Antibody variants against a Corynebacterium glutaredoxin family protein

The chemical problem at this site is that hydrophobic side chains lie among acidic ones. On this glutaredoxin family protein from Corynebacterium, strands and neighbouring helices expose valine, leucine, methionine and alanine beside glutamate and aspartate. Covering nonpolar surface is generally favourable, whereas taking water away from a carboxylate is costly, and a binder has to reconcile the two.

The target sequence: MKTVELMVRSTCGSCERVAAQIAPVVEKCGAELMLVDVDLDPDNAAEYGDRVPVVVIDGEELACWEVDNADLEAALLA

The starting antibody Fv: VH: QVQLVQSGAEVKKPGASVKVSCKAFGYVFRYRNIHWVRQAPGQGLEWVGWIEPLLGLTRYAQKFQGRVTMTRDTSISTAYMELSRLRSDDTAVYYCARASRLSIRILDSWGQGTMVTVSS VL: DIQMTQSPSSVSASVGDRVTIACQASQYISTDLNWYQQRPGKAPQLLIYKASTLQSGVPSRFSGSGSGTDFTLTINSLQPEDFATYYCQQGYGTSLTFGGGTKLEIK

In silico complex, binder last:
Amino acid sequence: MKTVELMVRSTCGSCERVAAQIAPVVEKCGAELMLVDVDLDPDNAAEYGDRVPVVVIDGEELACWEVDNADLEAALLA
Amino acid sequence: QVQLVQSGAEVKKPGASVKVSCKAFGYVFRYRNIHWVRQAPGQGLEWVGWIEPLLGLTRYAQKFQGRVTMTRDTSISTAYMELSRLRSDDTAVYYCARASRLSIRILDSWGQGTMVTVSS
Amino acid sequence: DIQMTQSPSSVSASVGDRVTIACQASQYISTDLNWYQQRPGKAPQLLIYKASTLQSGVPSRFSGSGSGTDFTLTINSLQPEDFATYYCQQGYGTSLTFGGGTKLEIK
Repeated sequence: MKTVELMVRSTCGSCERVAAQIAPVVEKCGAELMLVDVDLDPDNAAEYGDRVPVVVIDGEELACWEVDNADLEAALLA
Repeated sequence: QVQLVQSGAEVKKPGASVKVSCKAFGYVFRYRNIHWVRQAPGQGLEWVGWIEPLLGLTRYAQKFQGRVTMTRDTSISTAYMELSRLRSDDTAVYYCARASRLSIRILDSWGQGTMVTVSS
Repeated sequence: DIQMTQSPSSVSASVGDRVTIACQASQYISTDLNWYQQRPGKAPQLLIYKASTLQSGVPSRFSGSGSGTDFTLTINSLQPEDFATYYCQQGYGTSLTFGGGTKLEIK
């Protein structure tokens, strides 16, 4: 079972839109979606904060700002 | 300071419904799953389900599927659990609990509990 | 559902004792096992997550171990505030399940 972490920030206007976009794909692939507030961890804030939303699969970054659902599906099924 | 504050005790008859609220303080409500867990008097803990507040996604334990509905209102940082067609064995304290930032399966903060009594 | 069996169901102990509580899963759950403490009349509190990691603010006299199906919670040098009921919980499956609890009482 893969975990998709979506790195988010409370000031991020597009984070909800990307979450809504990827949630059906994550569910379809039998994976788990977790929202990660970058401001709760200084290392996450430094690495991701200027680039939210960031899609991370099992610790490996797939995309930032936008994601292609086909790319996401391929990564989850690999 | 993280705090989950639940609505007050309820007394219901069999066949009725109950709706329990859980208001969150001290963190970004929309970014953490809220779980509901119940405990019958003198008994252990039983997971009911969770709601993901940003999108309103839910997952319910199989035994509650079809009887429980979890909702939220992000504008007031409040989660709700409604249980219908109540039976006497639904008598329990109902807790809400927040998922950890590390895993949605770790419950790192709990509400004070809401006693729901179902009696004929 | 993954069944969680705790033993013993209750234990009497004295301040200063070492207490061990066991938790067994009906199937492999890796290290996805959490422990909660519930004092009388209070909500549960997270004690240990991922089998062995102490939650922030938990005294070092608490420790957890195990992987796979067999897990233990150990309290070294029991204190008066440790008299409570302890629950294990698996976080491996799509549903969460708890053990039946172990009540720790003062002797």

All structures here are computed models, and every outcome is a prediction drawn from them rather than a measurement. Binder residues are labelled VH or VL and numbered sequentially along each chain, not by an antibody convention. The starting Fv meets the target through the three CDR loops of VH. Each variant is made from, and compared with, the best design so far, called the template.

Variant 1. VH Tyr31Ala removes a CDR-H1 ring that lies against target Val8, Arg9, Leu35 and Asp37 and hydrogen-bonds to the Arg9 backbone. The modelled interaction is about as strong as before. The alanine only grazes target Leu40, and the pose shifts: VH Arg30 trades target Ser10 for a salt bridge with Asp37, VH Val28 and Glu52 meet target Leu40 and Leu35 respectively, and VH Leu54 loses its packing. Gains and losses apparently cancel, and the template stays.

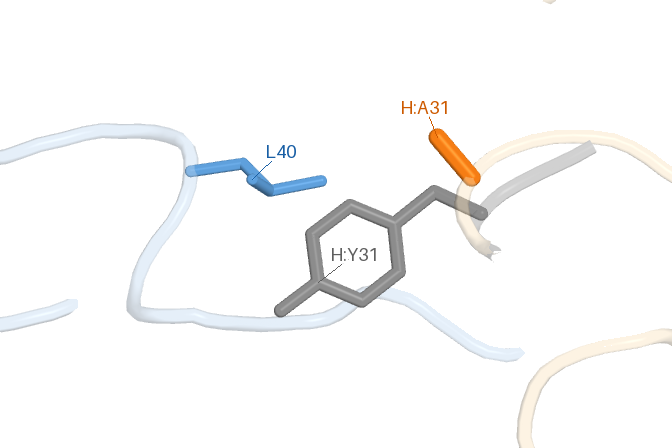
VH Tyr31Ala near target Leu40, with the old binder laid onto the new pose, the old side chain gray, the new one orange and the target blue. Here and below, any dashes link polar atoms that lie close in one sampled model; a bond that most other predictions lack is treated as absent in the text.

Variant 2. VH Ser103Leu enlarges a CDR-H3 residue that just brushes target Met34. By the model, this variant is far less likely to bind. It has no reliable pose, so there are no new contacts to read. The serine may occupy a space too tight for leucine.

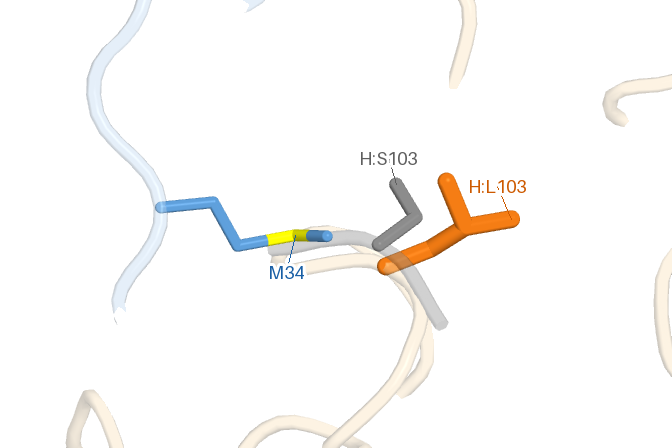
VH Ser103Leu beside target Met34.

Variant 3. VH Tyr31Phe takes only the hydroxyl from the ring that contacts target Val8, Arg9, Leu35 and Asp37. This variant is expected to be a much stronger binder and becomes the template. The phenylalanine rests against target Val8, Arg9, Ser10 and Asp37, without the backbone hydrogen bond. Probably that bond does not repay the cost of desolvating and positioning the hydroxyl, and a plain nonpolar ring fits more comfortably.

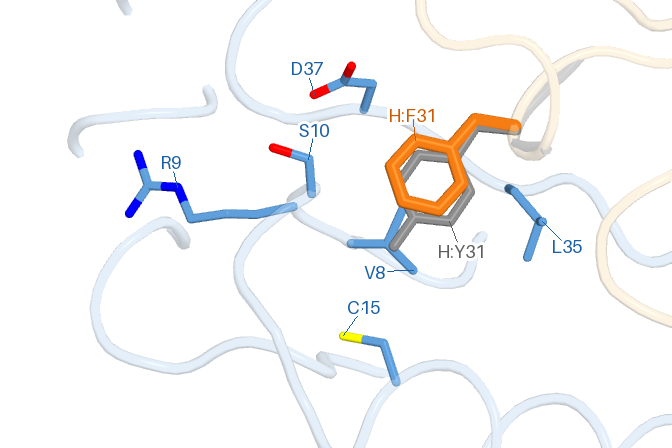
VH Tyr31Phe among target Val8, Arg9, Ser10, Cys15, Leu35 and Asp37.

Variant 4. VH Phe31Leu/Leu102Arg replaces both the ring on target Val8, Arg9, Ser10 and Asp37 and a CDR-H3 leucine in glancing contact with target Met34. The pair is inferior by the score and is dropped. VH Leu31 keeps the ring's partners except target Arg9, while VH Arg102 still only skims target Met34. Either reduced packing or a new charge near nonpolar surface could be responsible; this variant alone cannot separate them.

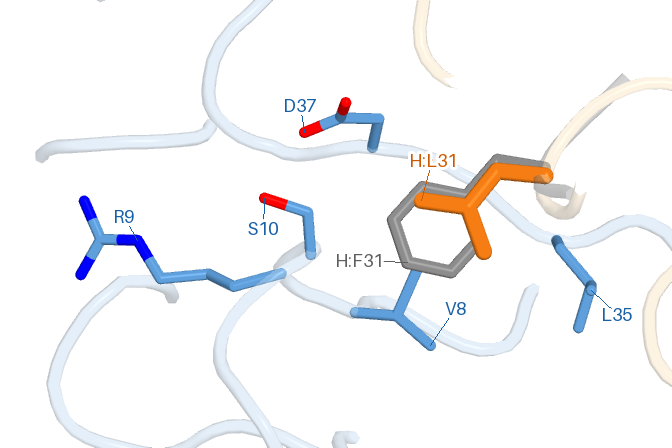
VH Phe31Leu with target Val8, Arg9, Ser10, Leu35 and Asp37.

Variant 5. VH Arg30Asn shortens the CDR-H1 side chain that hydrogen-bonds to the backbone of target Ser10. Predicted binding is essentially unchanged, and the template is kept. The asparagine loses that bond and makes only marginal contact with target Leu35. The bond seems to be worth little, perhaps because water can satisfy the backbone equally well.

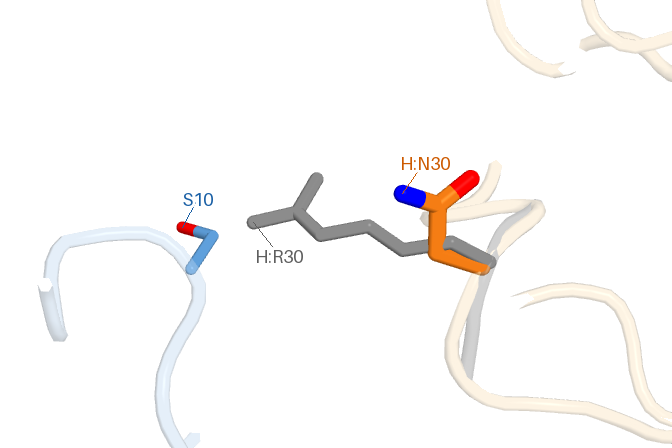
VH Arg30Asn near target Ser10.

Variant 6. VH Arg101Leu puts a purely nonpolar side chain in CDR-H3, where arginine leans on target Leu40. The modelled interaction gets weaker, so arginine stays. The new leucine still contacts target Leu40, and packing alone does not explain the decline. With target Asp37 and Asp41 nearby, a hydrophobic group may shield carboxylates from water while offering them nothing in return.

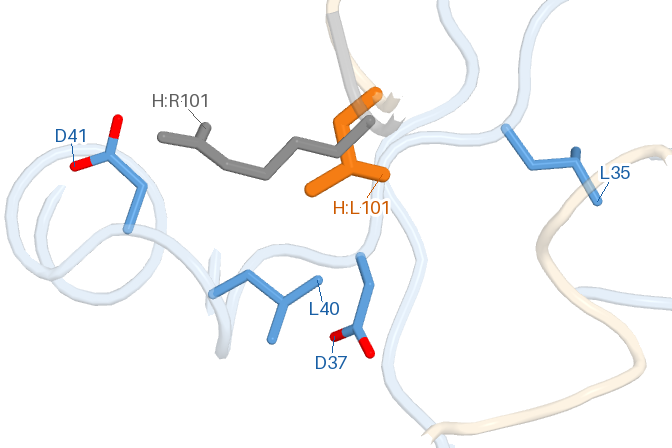
VH Arg101Leu with target Leu35, Asp37, Leu40 and Asp41.

Variant 7. VH Leu55Tyr introduces an aromatic ring where a CDR-H2 leucine sits on target Ala19 and Ala20. The variant is expected to be a far weaker binder, and it cannot be placed on the target with confidence. Alanines make a low patch on a helix that allows a close approach, so the longer, more rigid tyrosine plausibly has no room.

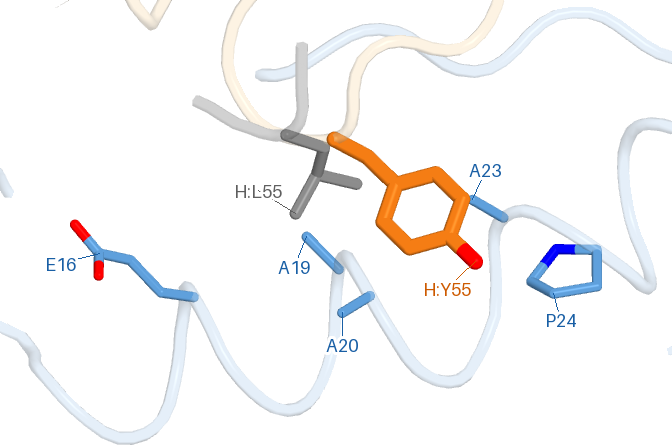
VH Leu55Tyr with target Glu16, Ala19, Ala20, Ala23 and Pro24.

Variant 8. VH Phe31Leu, now alone, replaces the ring lying against target Val8, Arg9, Ser10 and Asp37. It is level with the template by the score, and phenylalanine is retained. Contact with target Arg9 goes, but VH Val28 reaches target Ser10 and VH Arg101 forms a salt bridge with target Asp41. Aromaticity therefore seems unnecessary here, and the decline in variant 4 points to VH Leu102Arg, alone or in that combination.

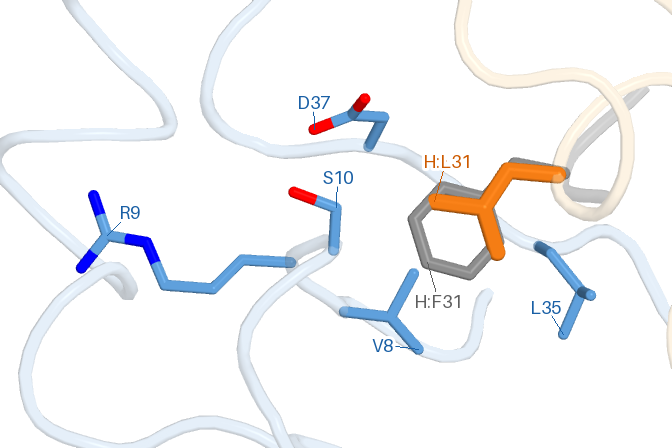
The single mutation VH Phe31Leu among target Val8, Arg9, Ser10, Leu35 and Asp37.

Variant 9. VH Leu54Asn swaps a CDR-H2 leucine, packed against target Glu16 and Leu35, for an amide of similar size. Binding becomes far less likely, by the model, and no dependable pose emerges. Since the size changes little, polarity is the likely cause: asparagine is a poor substitute for a hydrophobic link between the target's helix and strand.

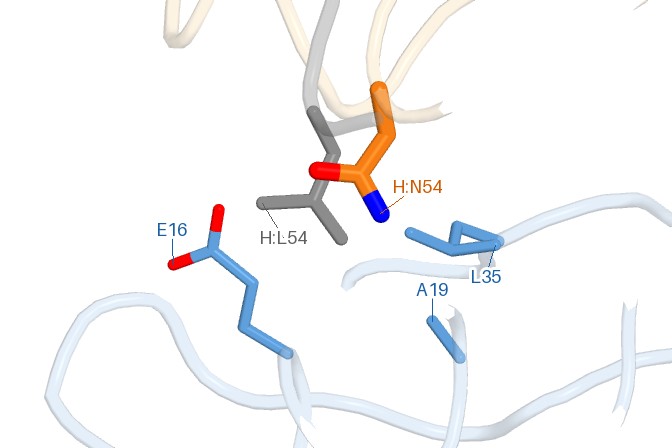
VH Leu54Asn near target Glu16, Ala19 and Leu35.

Variant 10. VH Arg30Gln places a longer amide than asparagine at the position that bonds to the target Ser10 backbone. The modelled interaction holds steady, and the template does not change. Like asparagine, glutamine gives up the bond and only brushes target Leu35. Together, the two variants suggest that neither the charge nor the reach of this arginine matters much.

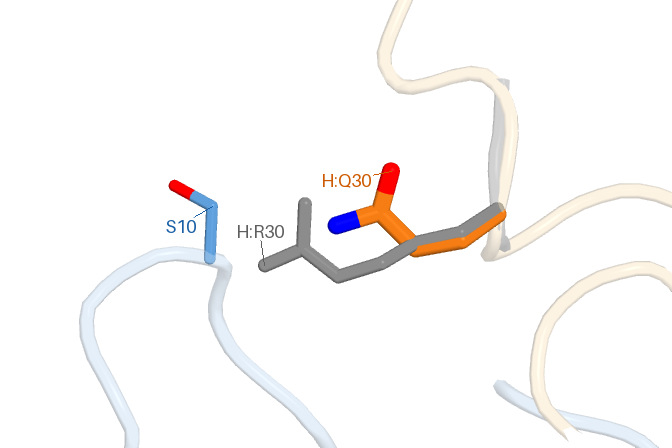
VH Arg30Gln beside target Ser10.

Variant 11. VH Leu57Tyr/Ile104Trp enlarges a CDR-H2 leucine that grazes target Ala23 and a CDR-H3 isoleucine that lies on target Glu32 and Met34. The result is far inferior by the score, with no trustworthy arrangement of the complex. Crowding by one or both aromatic rings is a reasonable guess, but the loss cannot be assigned to either mutation.

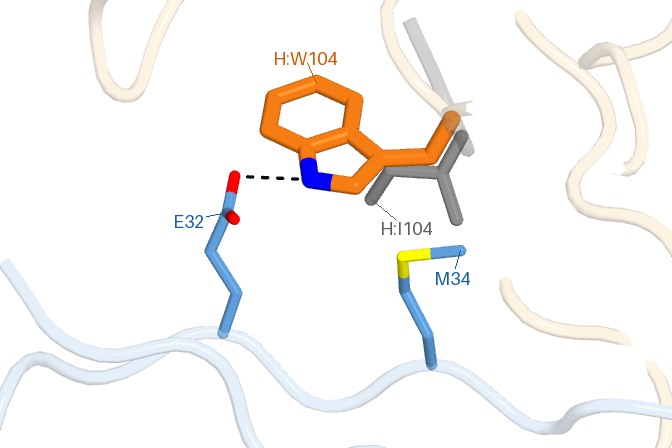
VH Ile104Trp with target Glu32 and Met34.

Variant 12. VH Arg101Gln/VL Thr94Lys changes the arginine resting on target Leu40 and a CDR-L3 threonine with no persistent target contact. This variant is expected to be a stronger binder, and both mutations enter the template. VH Gln101 fits against target Val36, Asp37 and Leu40 and hydrogen-bonds to the Asp37 backbone, while VH Val28 picks up target Ser10. VL Lys94 makes no lasting contact. The contacts suggest the glutamine, but the lysine could help at a distance on this acidic target, and neither is tested alone.

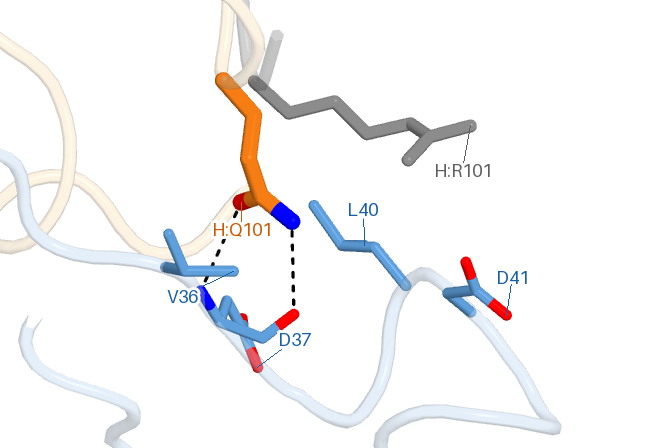
VH Arg101Gln with target Val36, Asp37, Leu40 and Asp41.

Variant 13. VH Ser100Val puts a branched side chain in place of a CDR-H3 serine that lightly touches target Met34. The modelled interaction weakens, and the serine is kept. Valine finds no stable contact, and VH Ile104 loses its hold on target Met34. The effect looks indirect, as though the serine supports a loop shape that presents the isoleucine.

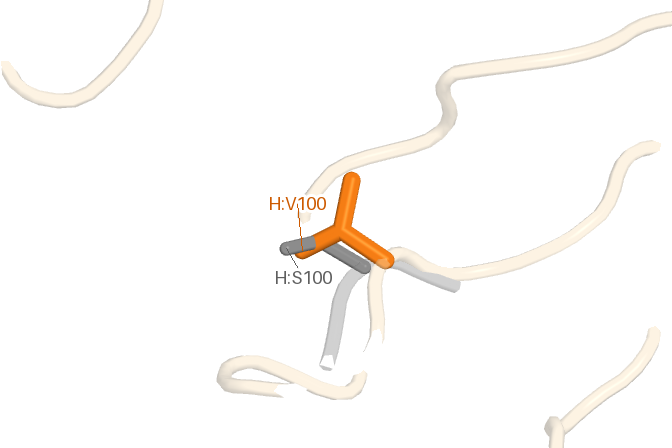
VH Ser100Val, with no target residue close enough to be drawn.

Variant 14. VH Arg59Asn replaces the CDR-H2 arginine that forms a salt bridge with target Glu27. The variant is about as likely to bind, by the model, and is not carried forward. Asparagine has no consistent contact with the target. The ion pair presumably gains little over leaving both charges hydrated, as is common at a protein surface.

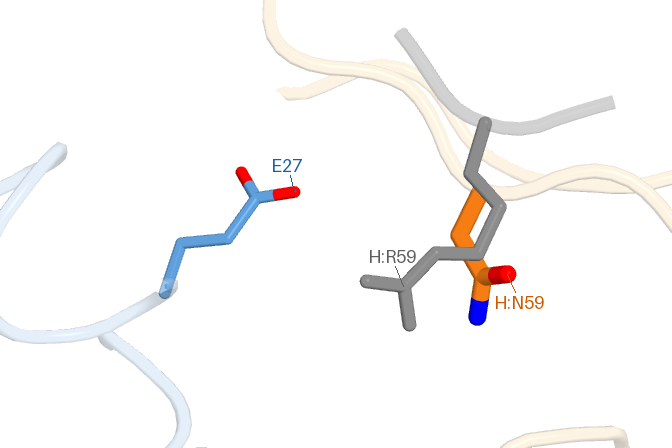
VH Arg59Asn near target Glu27.

Variant 15. VH Ser103Ala/Arg105His alters the serine that skims target Met34 and the arginine paired with target Glu32. By the score it is comparable to the template, which stays. The alanine keeps the light contact, the histidine does not engage the target, and VH Val28 slips off target Ser10. Unless the mutations offset each other, this salt bridge is also dispensable. Tolerance of alanine, where leucine is so costly, fits a size limit at VH position 103.

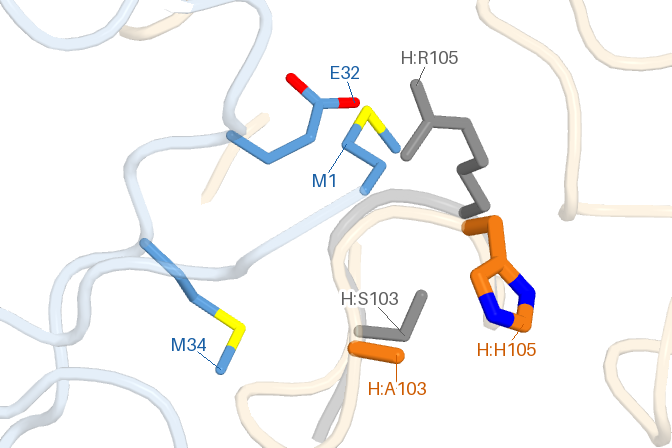
VH Ser103Ala/Arg105His with target Met1, Glu32 and Met34.

Variant 16. VH Gln101Gly deletes the side chain that contacts target Val36, Asp37 and Leu40 and bonds to the Asp37 backbone. Expected binding hardly moves, and glutamine remains. Glycine only grazes target Met34, and VH Val28 loses target Ser10. The contacts do not explain this tolerance, which cautions against crediting the gain in variant 12 to glutamine's hydrogen bond.

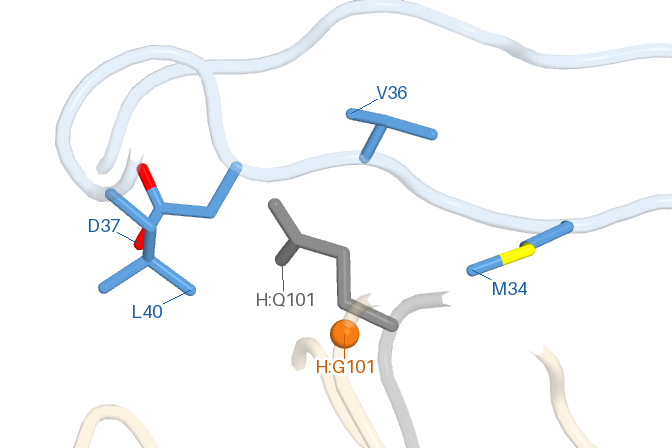
VH Gln101Gly with target Met34, Val36, Asp37 and Leu40.

Variant 17. VH Phe31Trp enlarges the ring that rests on target Val8, Arg9, Ser10 and Asp37. The variant is expected to be a weaker binder and is set aside. Tryptophan contacts target Val8, Leu35 and Asp37 but not the loop residues Arg9 and Ser10, and VH Val28 also leaves target Ser10. The indole is probably too bulky to let CDR-H1 settle against that loop.

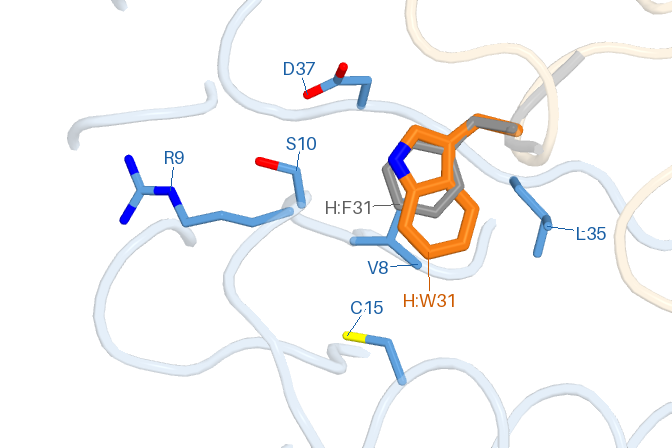
VH Phe31Trp among target Val8, Arg9, Ser10, Cys15, Leu35 and Asp37.

Variant 18. VH Glu52Leu replaces a CDR-H2 glutamate in marginal contact with target Leu35. The modelled interaction gets stronger, and this variant becomes the template. The leucine now packs against target Leu35. The gain plausibly comes from extending the hydrophobic contact beside VH Leu54, from removing a negative charge that faces an acidic protein, or from both.

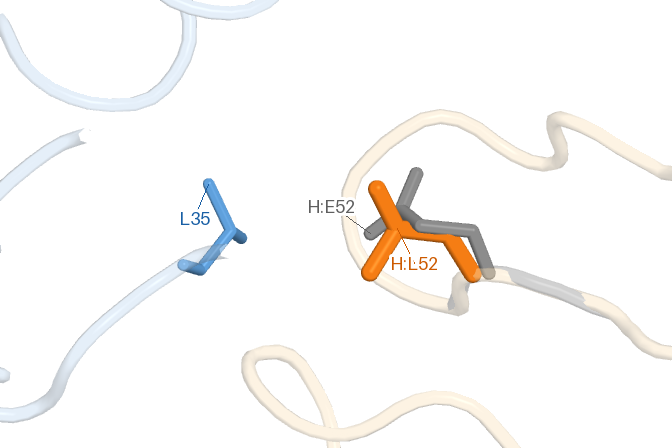
VH Glu52Leu beside target Leu35.

The best design overall is variant 18, which carries VH Tyr31Phe/Glu52Leu/Arg101Gln and VL Thr94Lys. It is expected to be a much stronger binder than the starting Fv, and its interface is predicted with confidence.

Its sequence: VH: QVQLVQSGAEVKKPGASVKVSCKAFGYVFRFRNIHWVRQAPGQGLEWVGWILPLLGLTRYAQKFQGRVTMTRDTSISTAYMELSRLRSDDTAVYYCARASQLSIRILDSWGQGTMVTVSS VL: DIQMTQSPSSVSASVGDRVTIACQASQYISTDLNWYQQRPGKAPQLLIYKASTLQSGVPSRFSGSGSGTDFTLTINSLQPEDFATYYCQQGYGKSLTFGGGTKLEIK

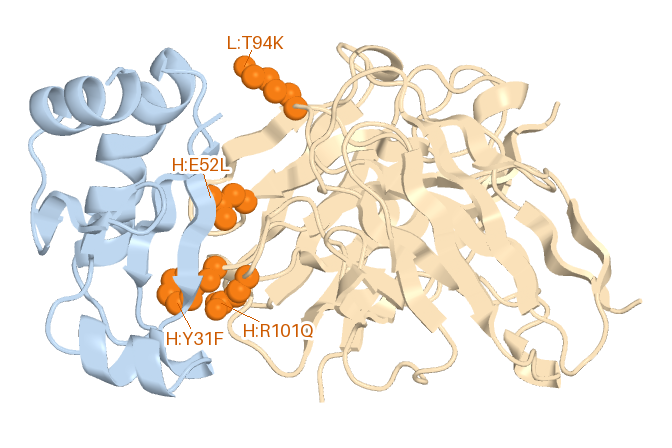
The whole final complex, with the target pale blue, the binder pale orange and the side chains that differ from the start as orange spheres.

For this target, the predictions favour moderately sized nonpolar side chains around its Val8 and Leu35 and on the adjacent helix. VH position 31 does best with phenylalanine or leucine, and less well with tyrosine or tryptophan. In CDR-H2 they favour leucine at VH 52 against target Leu35, at VH 54 against target Glu16 and Leu35, and at VH 55 over target Ala19 and Ala20. In CDR-H3 they favour keeping VH Ile104 on target Met34, with serine at VH 100 and a small residue at VH 103. At VH 101, glutamine and glycine fare alike.

The polar contacts of VH Arg30, Arg59 and probably Arg105 can each be given up at little predicted cost, despite the target's acidity. The models argue against a polar residue at VH 54, added bulk at VH 55 or 103, valine at VH 100 and leucine at VH 101. They also disfavour large aromatics at VH 57 and 104 together, and probably arginine at VH 102.